# Reshaping a nanobody against a Streptomyces DUF4326 protein

The target, a DUF4326 domain-containing protein from Streptomyces (possibly a single domain of it): MTVVCLKGRRDDPEIKDVVYVGRPMYQGGWHLAGHLLANPFKVGKHGTAEDVVAKYRVWLDQHRDLVARELPRLKGQRLGCWCPEGEPCHARVLAELADAAEVTP

The starting nanobody: QVQLQESGGGLVQAGGSLRLSCAASGNISDFNLMGWYRQAPGKERELVASIVRDGGTDYADSVKGRFTISRDNAKNTVYLQMNSLKPEDTAVYYCAASLSLIYRVGGPRERDFEYWGQGTQVTVSS

Folding the sequences together gives this model.
């Protein structure tokens, strides 16, 4: 699965089908509804990027019913977020988990 | 399963108003994405308005300022208030909804809505 950084790409036609997985974003000309699995933790307020991702993994485990419903719909999708390439990011966690998930018929 | 049922369509003169309602049946607590589509004869179906549970709305440019989408979470119902109606608003209006929120950078896509109503006719006479 691919994680796409949206920063600076508002008018890029190549990302129009990317599934947004962040919090609501209505600034800078963006018009993006928040995802149900958006990371509720913020870098700085809740620690480093690594701390925030660790907290996010615990949060997902505490919300298993939501994850079970939403995660399969992310499989095979490109996921859009704001995190720089190579940095800890909730969208990479979602991509990892969605790739590991099986869809049972 | 979940069924969506539209109501409130009909015949109205230009400049008039209609309020469409869409109620969900079945054992479902809330949709995260709801919307209205319309299709005029010989034309492609188009998004009219959408609303997410957390309050974000989208409107087609042709209806901005005239139409208002809203939802009543207690009744599990979405509404479309249509004011200043024009003959070009004549179409079958479809309610659409999804339990999951797949919101793409370019906006909601028709293929991402899980549930659809049968449609209600709106006819605006000149």
């Amino acid at each position: 699965m691919t994680v796409v950084c949206l920063k600076g790409r508002r008018d890029d036609p190549e990302i129009k089908d990317v599934v947004y997985v962040g919090r609501p974003m209505y600034q800078g000309g963006w018009h993006l509804a928040g995802h149900l699995l958006a990371n509720p933790f913020k870098v700085g307020k809740h620690g480093t990027a690594e701390d925030v991702v660790a907290k996010y993994r615990v949060w997902l485990d505490q919300h298993r019913d939501l994850v079970a419903r939403e995660l399969p719909r992310l499989k095979g999708q490109r996921l859009g977020c704001w995190c720089p390439e190579g940095e800890p990011c909730h969208a990479r966690v979602l991509a990892e988990l969605a790739d590991a998930a099986e869809v049972t018929p | 399963q979940v069924q969506l049922q539209e109501s409130g369509g009909g015949l109205v003169q230009a400049g008039g108003s209609l309020r469409l309602s869409c109620a969900a049946s079945g054992n479902i607590s809330d949709f995260n994405l709801m919307g209205w589509y319309r299709q005029a004869p010989g034309k492609e179906r188009e998004l009219v308005a959408s609303i997410v549970r957390d309050g974000g709305t989208d409107y087609a440019d042709s209806v901005k300022g005239r139409f208002t989408i809203s939802r009543d979470n207690a009744k599990n119902t979405v509404y479309l208030q249509m004011n200043s109606l024009k003959p070009e608003d004549t179409a079958v209006y479809y309610c659409a909804a999804s339990l999951s929120l797949i919101y793409r950078v370019g906006g909601p896509r028709e293929r991402d809505f899980e549930y659809w109503g049968q449609g209600t006719q709106v006819t605006v006479s000149s």

The site on the target includes a stretch from Ile15 to Tyr20, a loop from Trp30 to Leu36, and a helix carrying Glu70 and Arg73. The nanobody's CDR3 reaches all three, while CDR1 and CDR2 meet the loop. Numbering runs sequentially along each chain and follows no antibody scheme.

All structures and outcomes here come from a prediction model, so real binding may differ. Each mutant is compared with the parent sequence, meaning the best design up to that point.

## CDR3 and the edge of CDR2

What does R104K + D112K do? The binder's Arg104 packs against the target's Asp17 and Val19 and hydrogen-bonds to Gln77 and the Asp17 backbone, while binder Asp112 only grazes target Arg73. The mutant ranks far worse, and the model cannot place it reliably. Lysine lacks arginine's broad hydrogen-bonding group, and position 112 has its charge reversed, so either swap could be responsible.

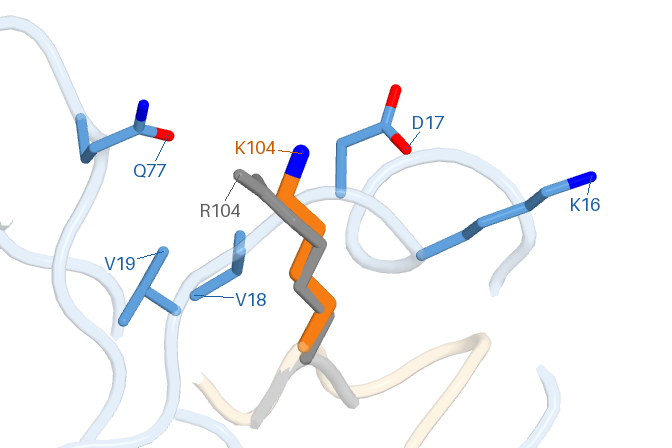
R104K near the target's Asp17, Val19 and Gln77, with the old side chain gray, the new one orange and target residues blue. These views use one predicted model apiece and draw its polar contacts as dashes; a bond that most other predictions lack is treated as absent in the text.

How does G56P fare in CDR2, where the glycine just brushes the target's Tyr26? It scores above the parent sequence and is carried forward. Pro56 packs against target Tyr26 and Ala33. Its ring probably supplies a nonpolar surface that glycine lacks, and it may also stiffen the loop.

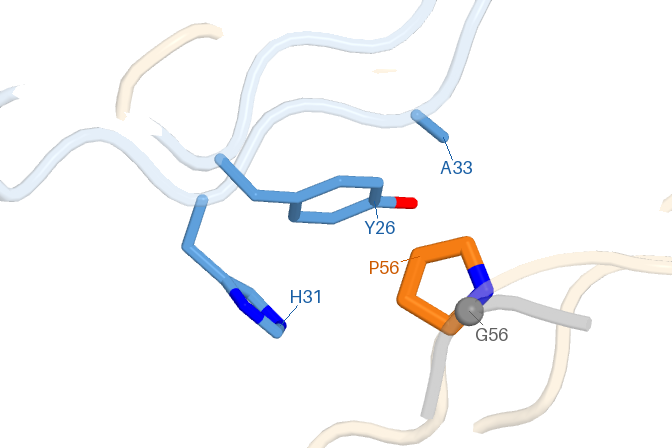
G56P with the target's Tyr26, His31 and Ala33.

What about D112H, given that binder Asp112 now has no stable contact with the target? This mutant is a far poorer predicted binder, with no dependable docked structure. Contacts with the target do not explain the drop.

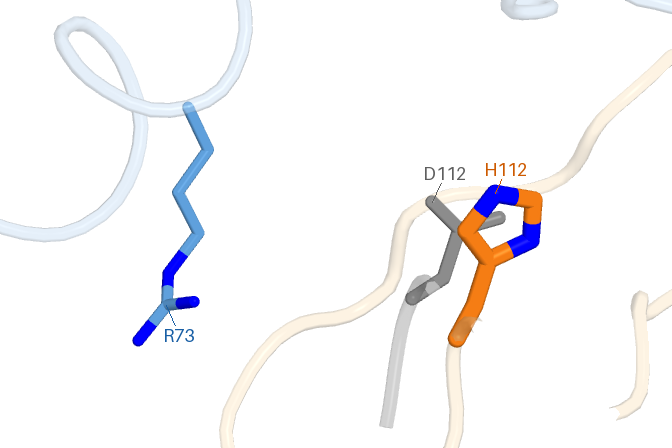
D112H and the target's Arg73.

Would D112T, a smaller replacement for the same aspartate, behave differently? It also ranks far worse and leaves the binder's placement uncertain. With histidine and threonine faring alike, the aspartate may be helping to hold CDR3 in shape.

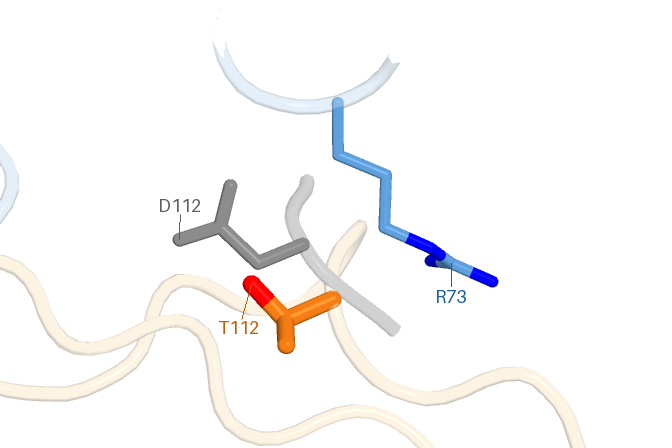
D112T and the target's Arg73.

## Along CDR3, from the target's Asp17 to its helix

What follows from R109P + R111K, which replaces two binder arginines that form salt bridges with the target's Asp17? The pair scores far below the parent sequence. Lys111 keeps its bridge, but Pro109 hardly reaches Asp17. Binder Thr57 also loses its backbone hydrogen bond to target His31, and binder Val105 stops packing on target Lys16. Proline may distort the loop, though the two swaps cannot be separated here.

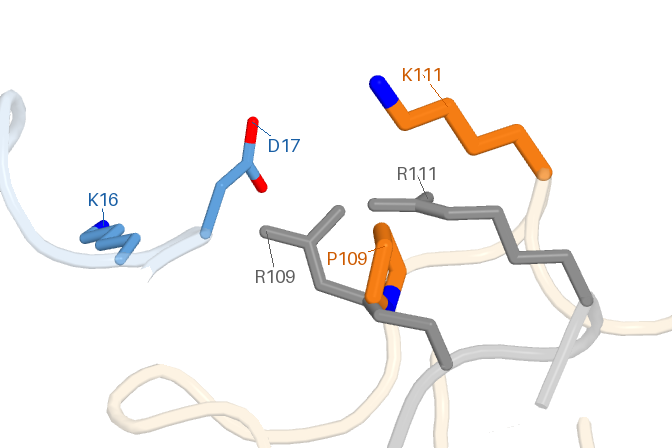
R109P + R111K beside the target's Lys16 and Asp17.

Does S100D suit a position where the binder's serine rests against target Arg73 and hydrogen-bonds to the backbone of target Arg69? The mutant ranks far worse. Asp100 forms a salt bridge with Arg73, but the bond to Arg69 goes, as do the Thr57–His31 and Val105–Lys16 contacts between binder and target. A charged group here seems to shift the fit by more than the bridge can repay.

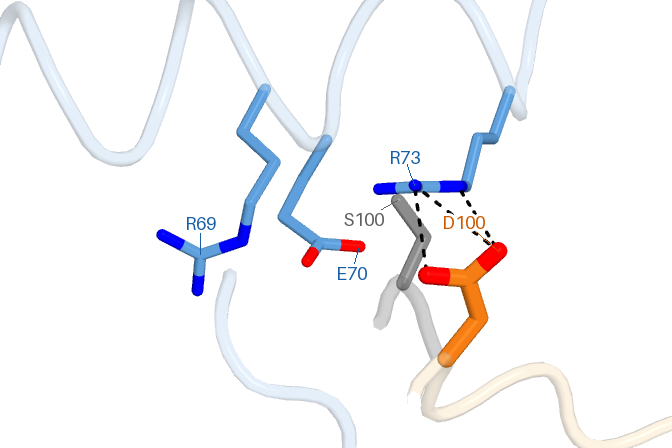
S100D among the target's Arg69, Glu70 and Arg73.

What happens with Y103S? The binder's Tyr103 pairs backbone to backbone with target Tyr20, packs on target Leu32 and Ala33, and hydrogen-bonds to the backbone of target His31. The mutant is a poorer predicted binder. Serine keeps the backbone pairing and finds the Ala33 backbone, but loses the packing and the His31 bond, and binder Thr57 lets go of His31 too. Serine is probably too short to stand in for the ring.

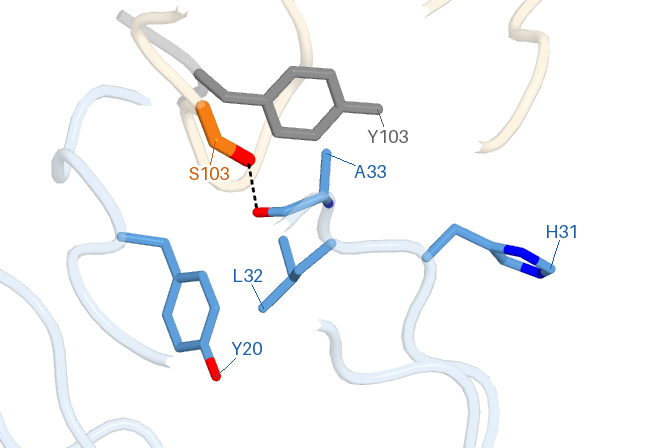
Y103S with the target's Tyr20, His31, Leu32 and Ala33.

How does N32P + R104K compare? In CDR1, Asn32 lightly touches the target's Leu36, Arg69 and Glu70, while binder Arg104 holds target Asp17, Val19 and Gln77. The result is far below the parent sequence, with no trustworthy binding position. Both mutants containing R104K have lost their pose, which casts suspicion on the lysine, but each carries a second swap that could do the same.

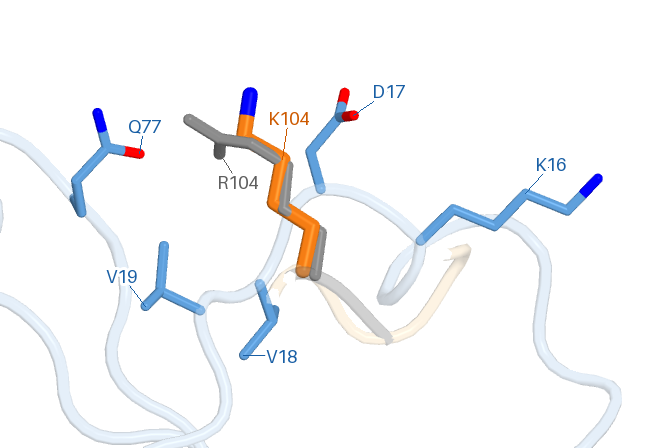
The R104K swap of this pair, with the target's Asp17, Val19 and Gln77.

And L101Y + R109G? The binder's Leu101 packs on target Leu36 and uses its backbone to hydrogen-bond with target His35 and Glu70, while binder Arg109 bridges to target Asp17. This combination ranks far worse. Tyr101 lies against Ala33 and His35 without those backbone bonds, Gly109 makes no lasting contact, and binder Thr57 loses target His31. The larger ring may displace the backbone, or glycine may loosen the loop.

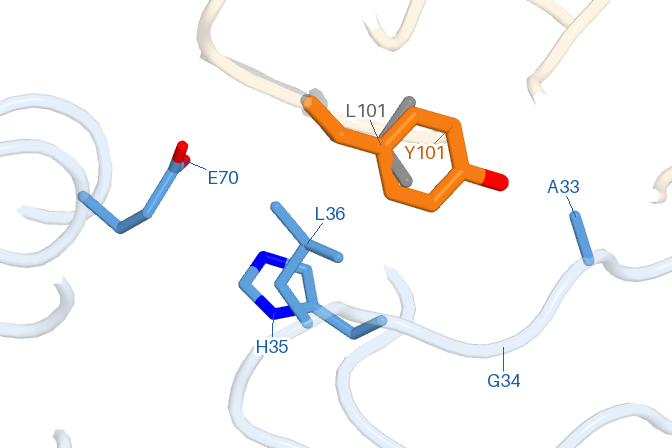
L101Y beside the target's Ala33, His35, Leu36 and Glu70.

Can Y103D take over the tyrosine's contacts with target Tyr20, His31, Leu32 and Ala33? It scores below the parent sequence. Asp103 retains the Tyr20 pairing, still packs on Leu32 and Ala33, and bonds to the backbone of target Ala33 and Gly34. Like serine, however, it misses His31, which suggests that tyrosine's length and aromatic surface suit this spot better than a short polar group.

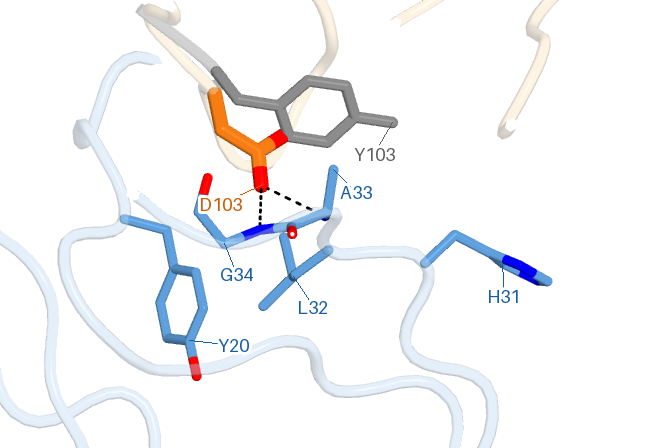
Y103D with the target's His31, Leu32, Ala33 and Gly34.

What does L99D bring to a position whose leucine only skims the target's Arg69 and Glu70? The mutant ranks worse, although Asp99 gains a salt bridge with target Arg73. The contacts offer no clear cause, and the leucine may matter more for the binder's own packing.

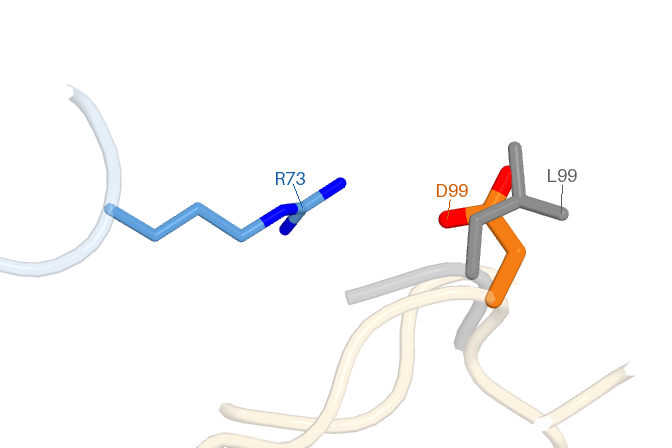
L99D and the target's Arg73.

## CDR2 and the contacts around the target's Arg73

Does D54R matter, when this CDR2 aspartate makes no consistent contact with the target? The mutant is a better predicted binder and becomes the parent sequence, with G56P retained. Arg54 makes no consistent contact either. Elsewhere, binder Arg104 gains packing on target Val18, and binder Ser100 stops packing on target Arg73. The benefit appears indirect, perhaps through loop shape or overall charge.

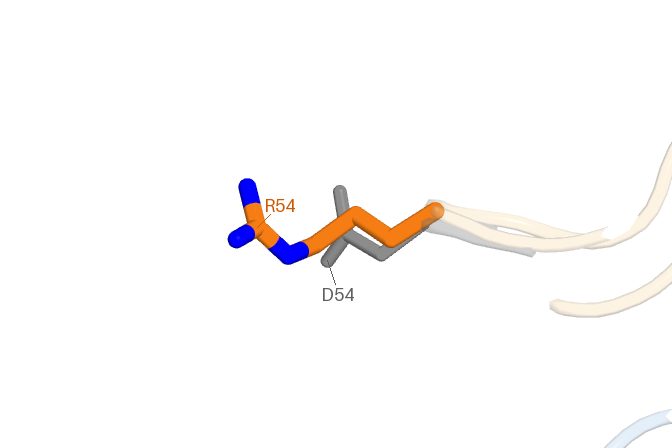
D54R, with no target residue close enough to be drawn.

What is the effect of E114R, where the binder's glutamate packs against target Arg73 and forms a salt bridge with it? It ranks worse. Arg114 has no steady hold on the target, although binder Ser100 packs on Arg73 again. The likely cost is exchanging an attractive pair of charges for two positive ones.

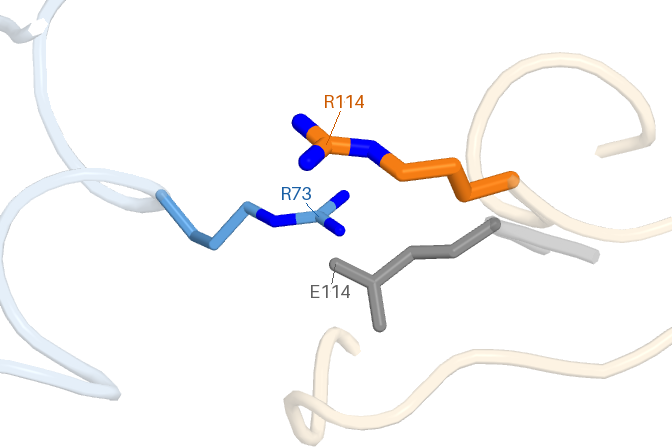
E114R and the target's Arg73.

Where does S100D + R109S land? In this parent sequence, Ser100 hydrogen-bonds to target Arg73 and Arg109 bridges to target Asp17. The mutant scores far below it. Asp100 again forms a salt bridge with Arg73 but sits close to the like charge of target Glu70, and Ser109 loses touch with Asp17. Binder Tyr103 gains packing on target Gly34, while in CDR2 Val52 leaves target Ala33 and Thr57 and Asp58 leave target His31. Since S100D alone also ranks far worse, it is the likelier cause, with repulsion from Glu70 a possible contributor.

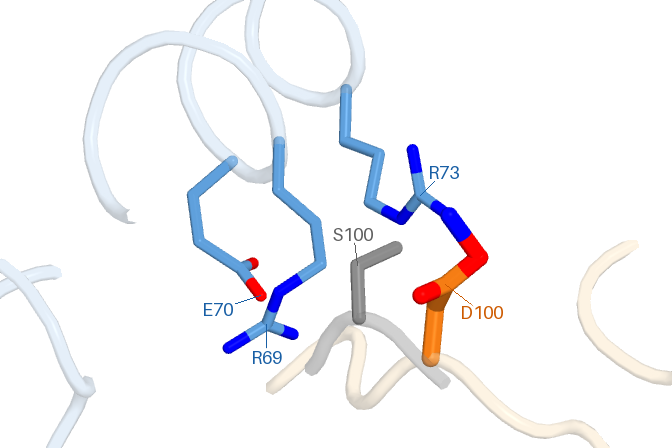
S100D from this pair, with the target's Arg69, Glu70 and Arg73.

## The middle of CDR3, its flanks and CDR1

What does one extra carbon do in V105I? The binder's Val105 nestles among target Leu6, Ile15, Lys16 and Val18 and pairs with the Val18 backbone. The mutant is a far poorer predicted binder. Ile105 keeps these contacts and adds target Tyr20, Trp30 and Leu32, while binder Ser100 picks up contacts with target Glu70 and Arg73. But binder Asp58 loses target His31, binder Ser98 loses Arg73, and binder Tyr103 no longer packs on target Ala33. The pocket seems sized for valine, so a larger residue may touch more while nudging the rest of the binder out of place.

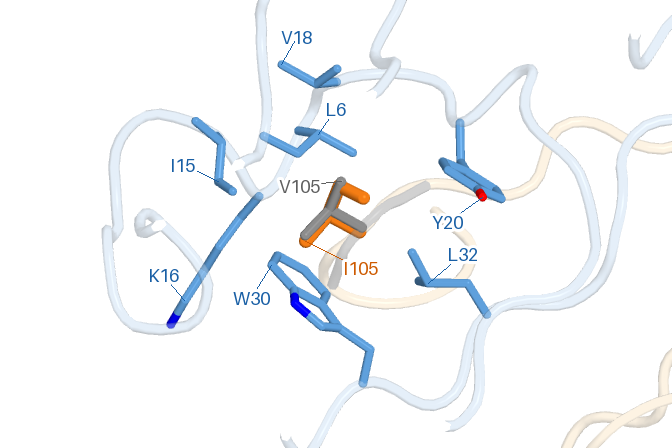
V105I surrounded by the target's Leu6, Ile15, Val18, Tyr20, Trp30 and Leu32.

How does R109S do on its own, replacing an arginine that bridges to target Asp17? It ranks about level with the parent sequence and is not kept. Ser109 has no steady contact, so this bridge looks dispensable, perhaps because binder Arg104 and Arg111 also engage Asp17. That points more firmly to S100D in their shared mutant. It also suggests that losing this bridge does not by itself explain the pairs containing R109P or R109G.

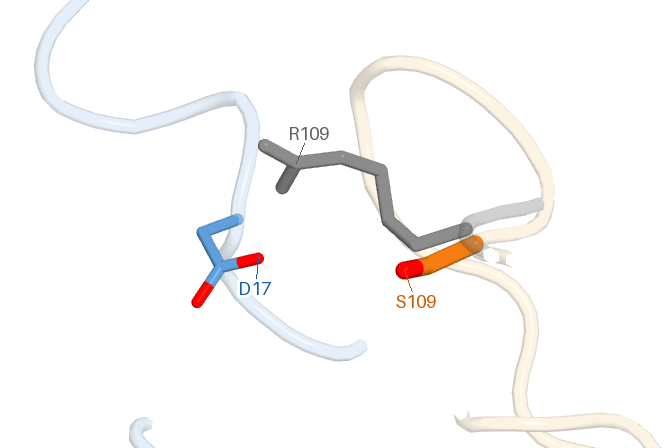
R109S and the target's Asp17.

What about L99W, at a leucine that now just grazes target Glu70? The mutant scores below the parent sequence. Trp99 only brushes target Arg69 and Glu70, and binder Ser100 regains packing on target Arg73. Neither a large aromatic nor a small acid matches leucine here, consistent with a role in the binder's own structure.

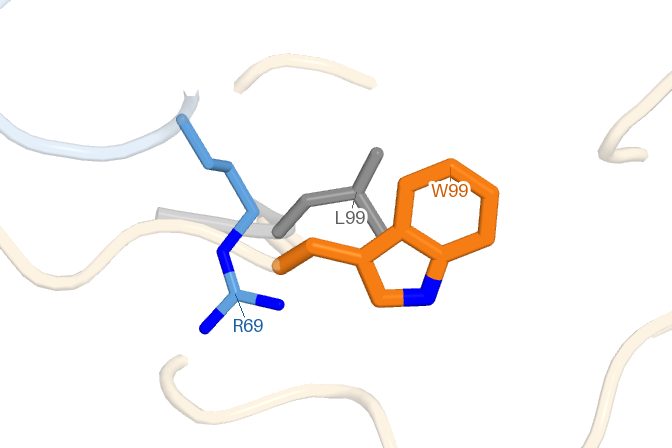
L99W and the target's Arg69.

How does N32Q + F113Y turn out? The binder's Asn32 is in faint contact with target Leu36 and Arg69, and its Phe113 has no regular partner on the target. This mutant ranks better, and both swaps join the parent sequence. Gln32 packs on Leu36, while Tyr113 stays clear of the target. Glutamine's longer reach is a plausible reason, but neither swap is tested alone.

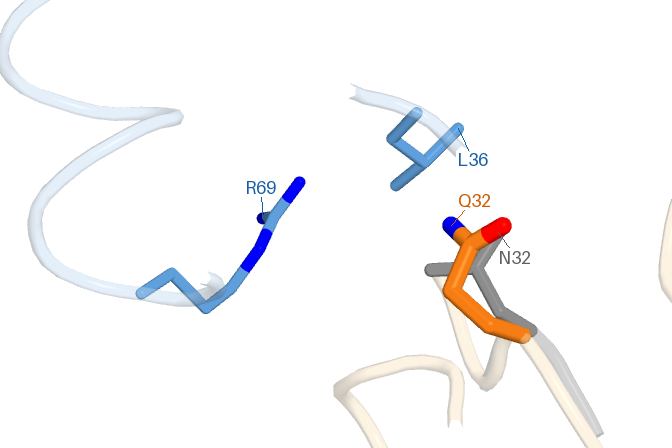
N32Q with the target's Leu36 and Arg69.

What comes of L101Y + G106L? Both binder residues act through their backbones, Leu101 bonding to target His35 and Glu70, and Gly106 to the backbone of target Lys16. The mutant ranks far worse, and the model settles on no convincing complex. Added bulk at either position could disturb those bonds, and leucine may not allow the backbone shape that glycine adopts. L101Y appears only in pairs, so its share remains uncertain.

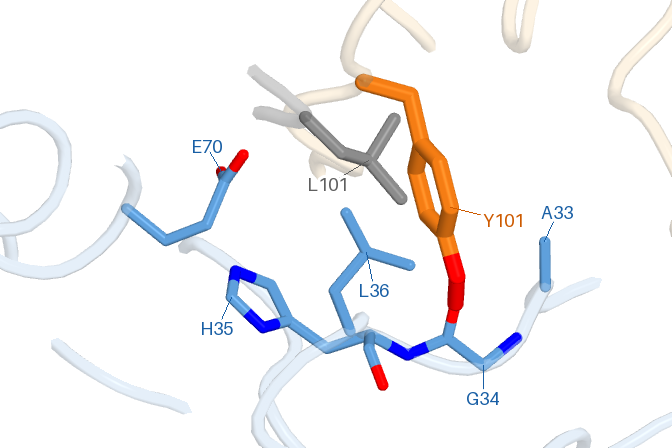
L101Y from this pair, near the target's Ala33, His35, Leu36 and Glu70.

## What this target wants from a binder

The best design carries N32Q + D54R + G56P + F113Y. It is a far better predicted binder than the starting nanobody, and its interface is modelled with confidence.

Its sequence: QVQLQESGGGLVQAGGSLRLSCAASGNISDFQLMGWYRQAPGKERELVASIVRRGPTDYADSVKGRFTISRDNAKNTVYLQMNSLKPEDTAVYYCAASLSLIYRVGGPRERDYEYWGQGTQVTVSS

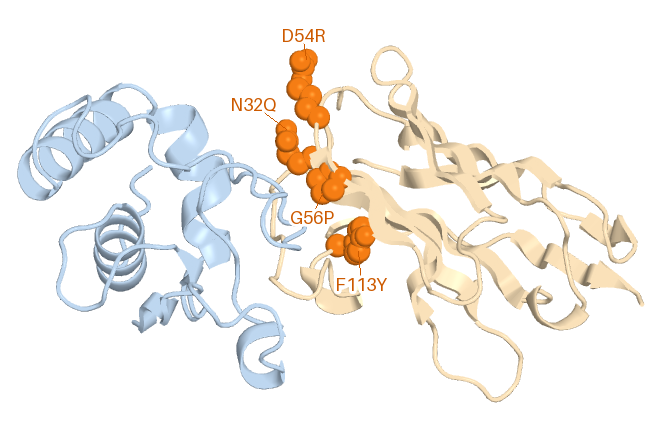
The final complex, with the target pale blue, the binder pale orange and side chains that differ from the start as orange spheres.

The predictions favor preserving the middle of CDR3, where binder residues 101 to 106 carry much of the interface and make backbone hydrogen bonds to target Lys16, Val18, Tyr20, His35 and Glu70. Position 103 prefers tyrosine, which reaches target His31, over short polar residues. Position 105 prefers valine, with even isoleucine apparently too large. Ile102 packs on target Val19 and Arg73 and is untested. Leu101, Arg104 and Gly106 look worth keeping, though the evidence comes only from paired swaps.

Near the target's Arg73, the predictions favor a small neutral serine at binder position 100, an acid at 114, leucine at 99, and aspartate at 112, whose importance its target contacts do not explain. The target's Asp17 is met by the binder's arginines, of which Arg109 can give way to serine with little predicted change.

The modelled gains come from around this core: proline at binder position 56 against target Tyr26, His31 and Ala33, arginine at 54 with no direct contact, and glutamine at 32 against target Leu36 together with tyrosine at 113. The predictions argue against adding acids at 99 or 100 for a salt bridge to Arg73, placing a positive charge at 114, or gaining local contacts at the expense of CDR2's hold on the target's His31.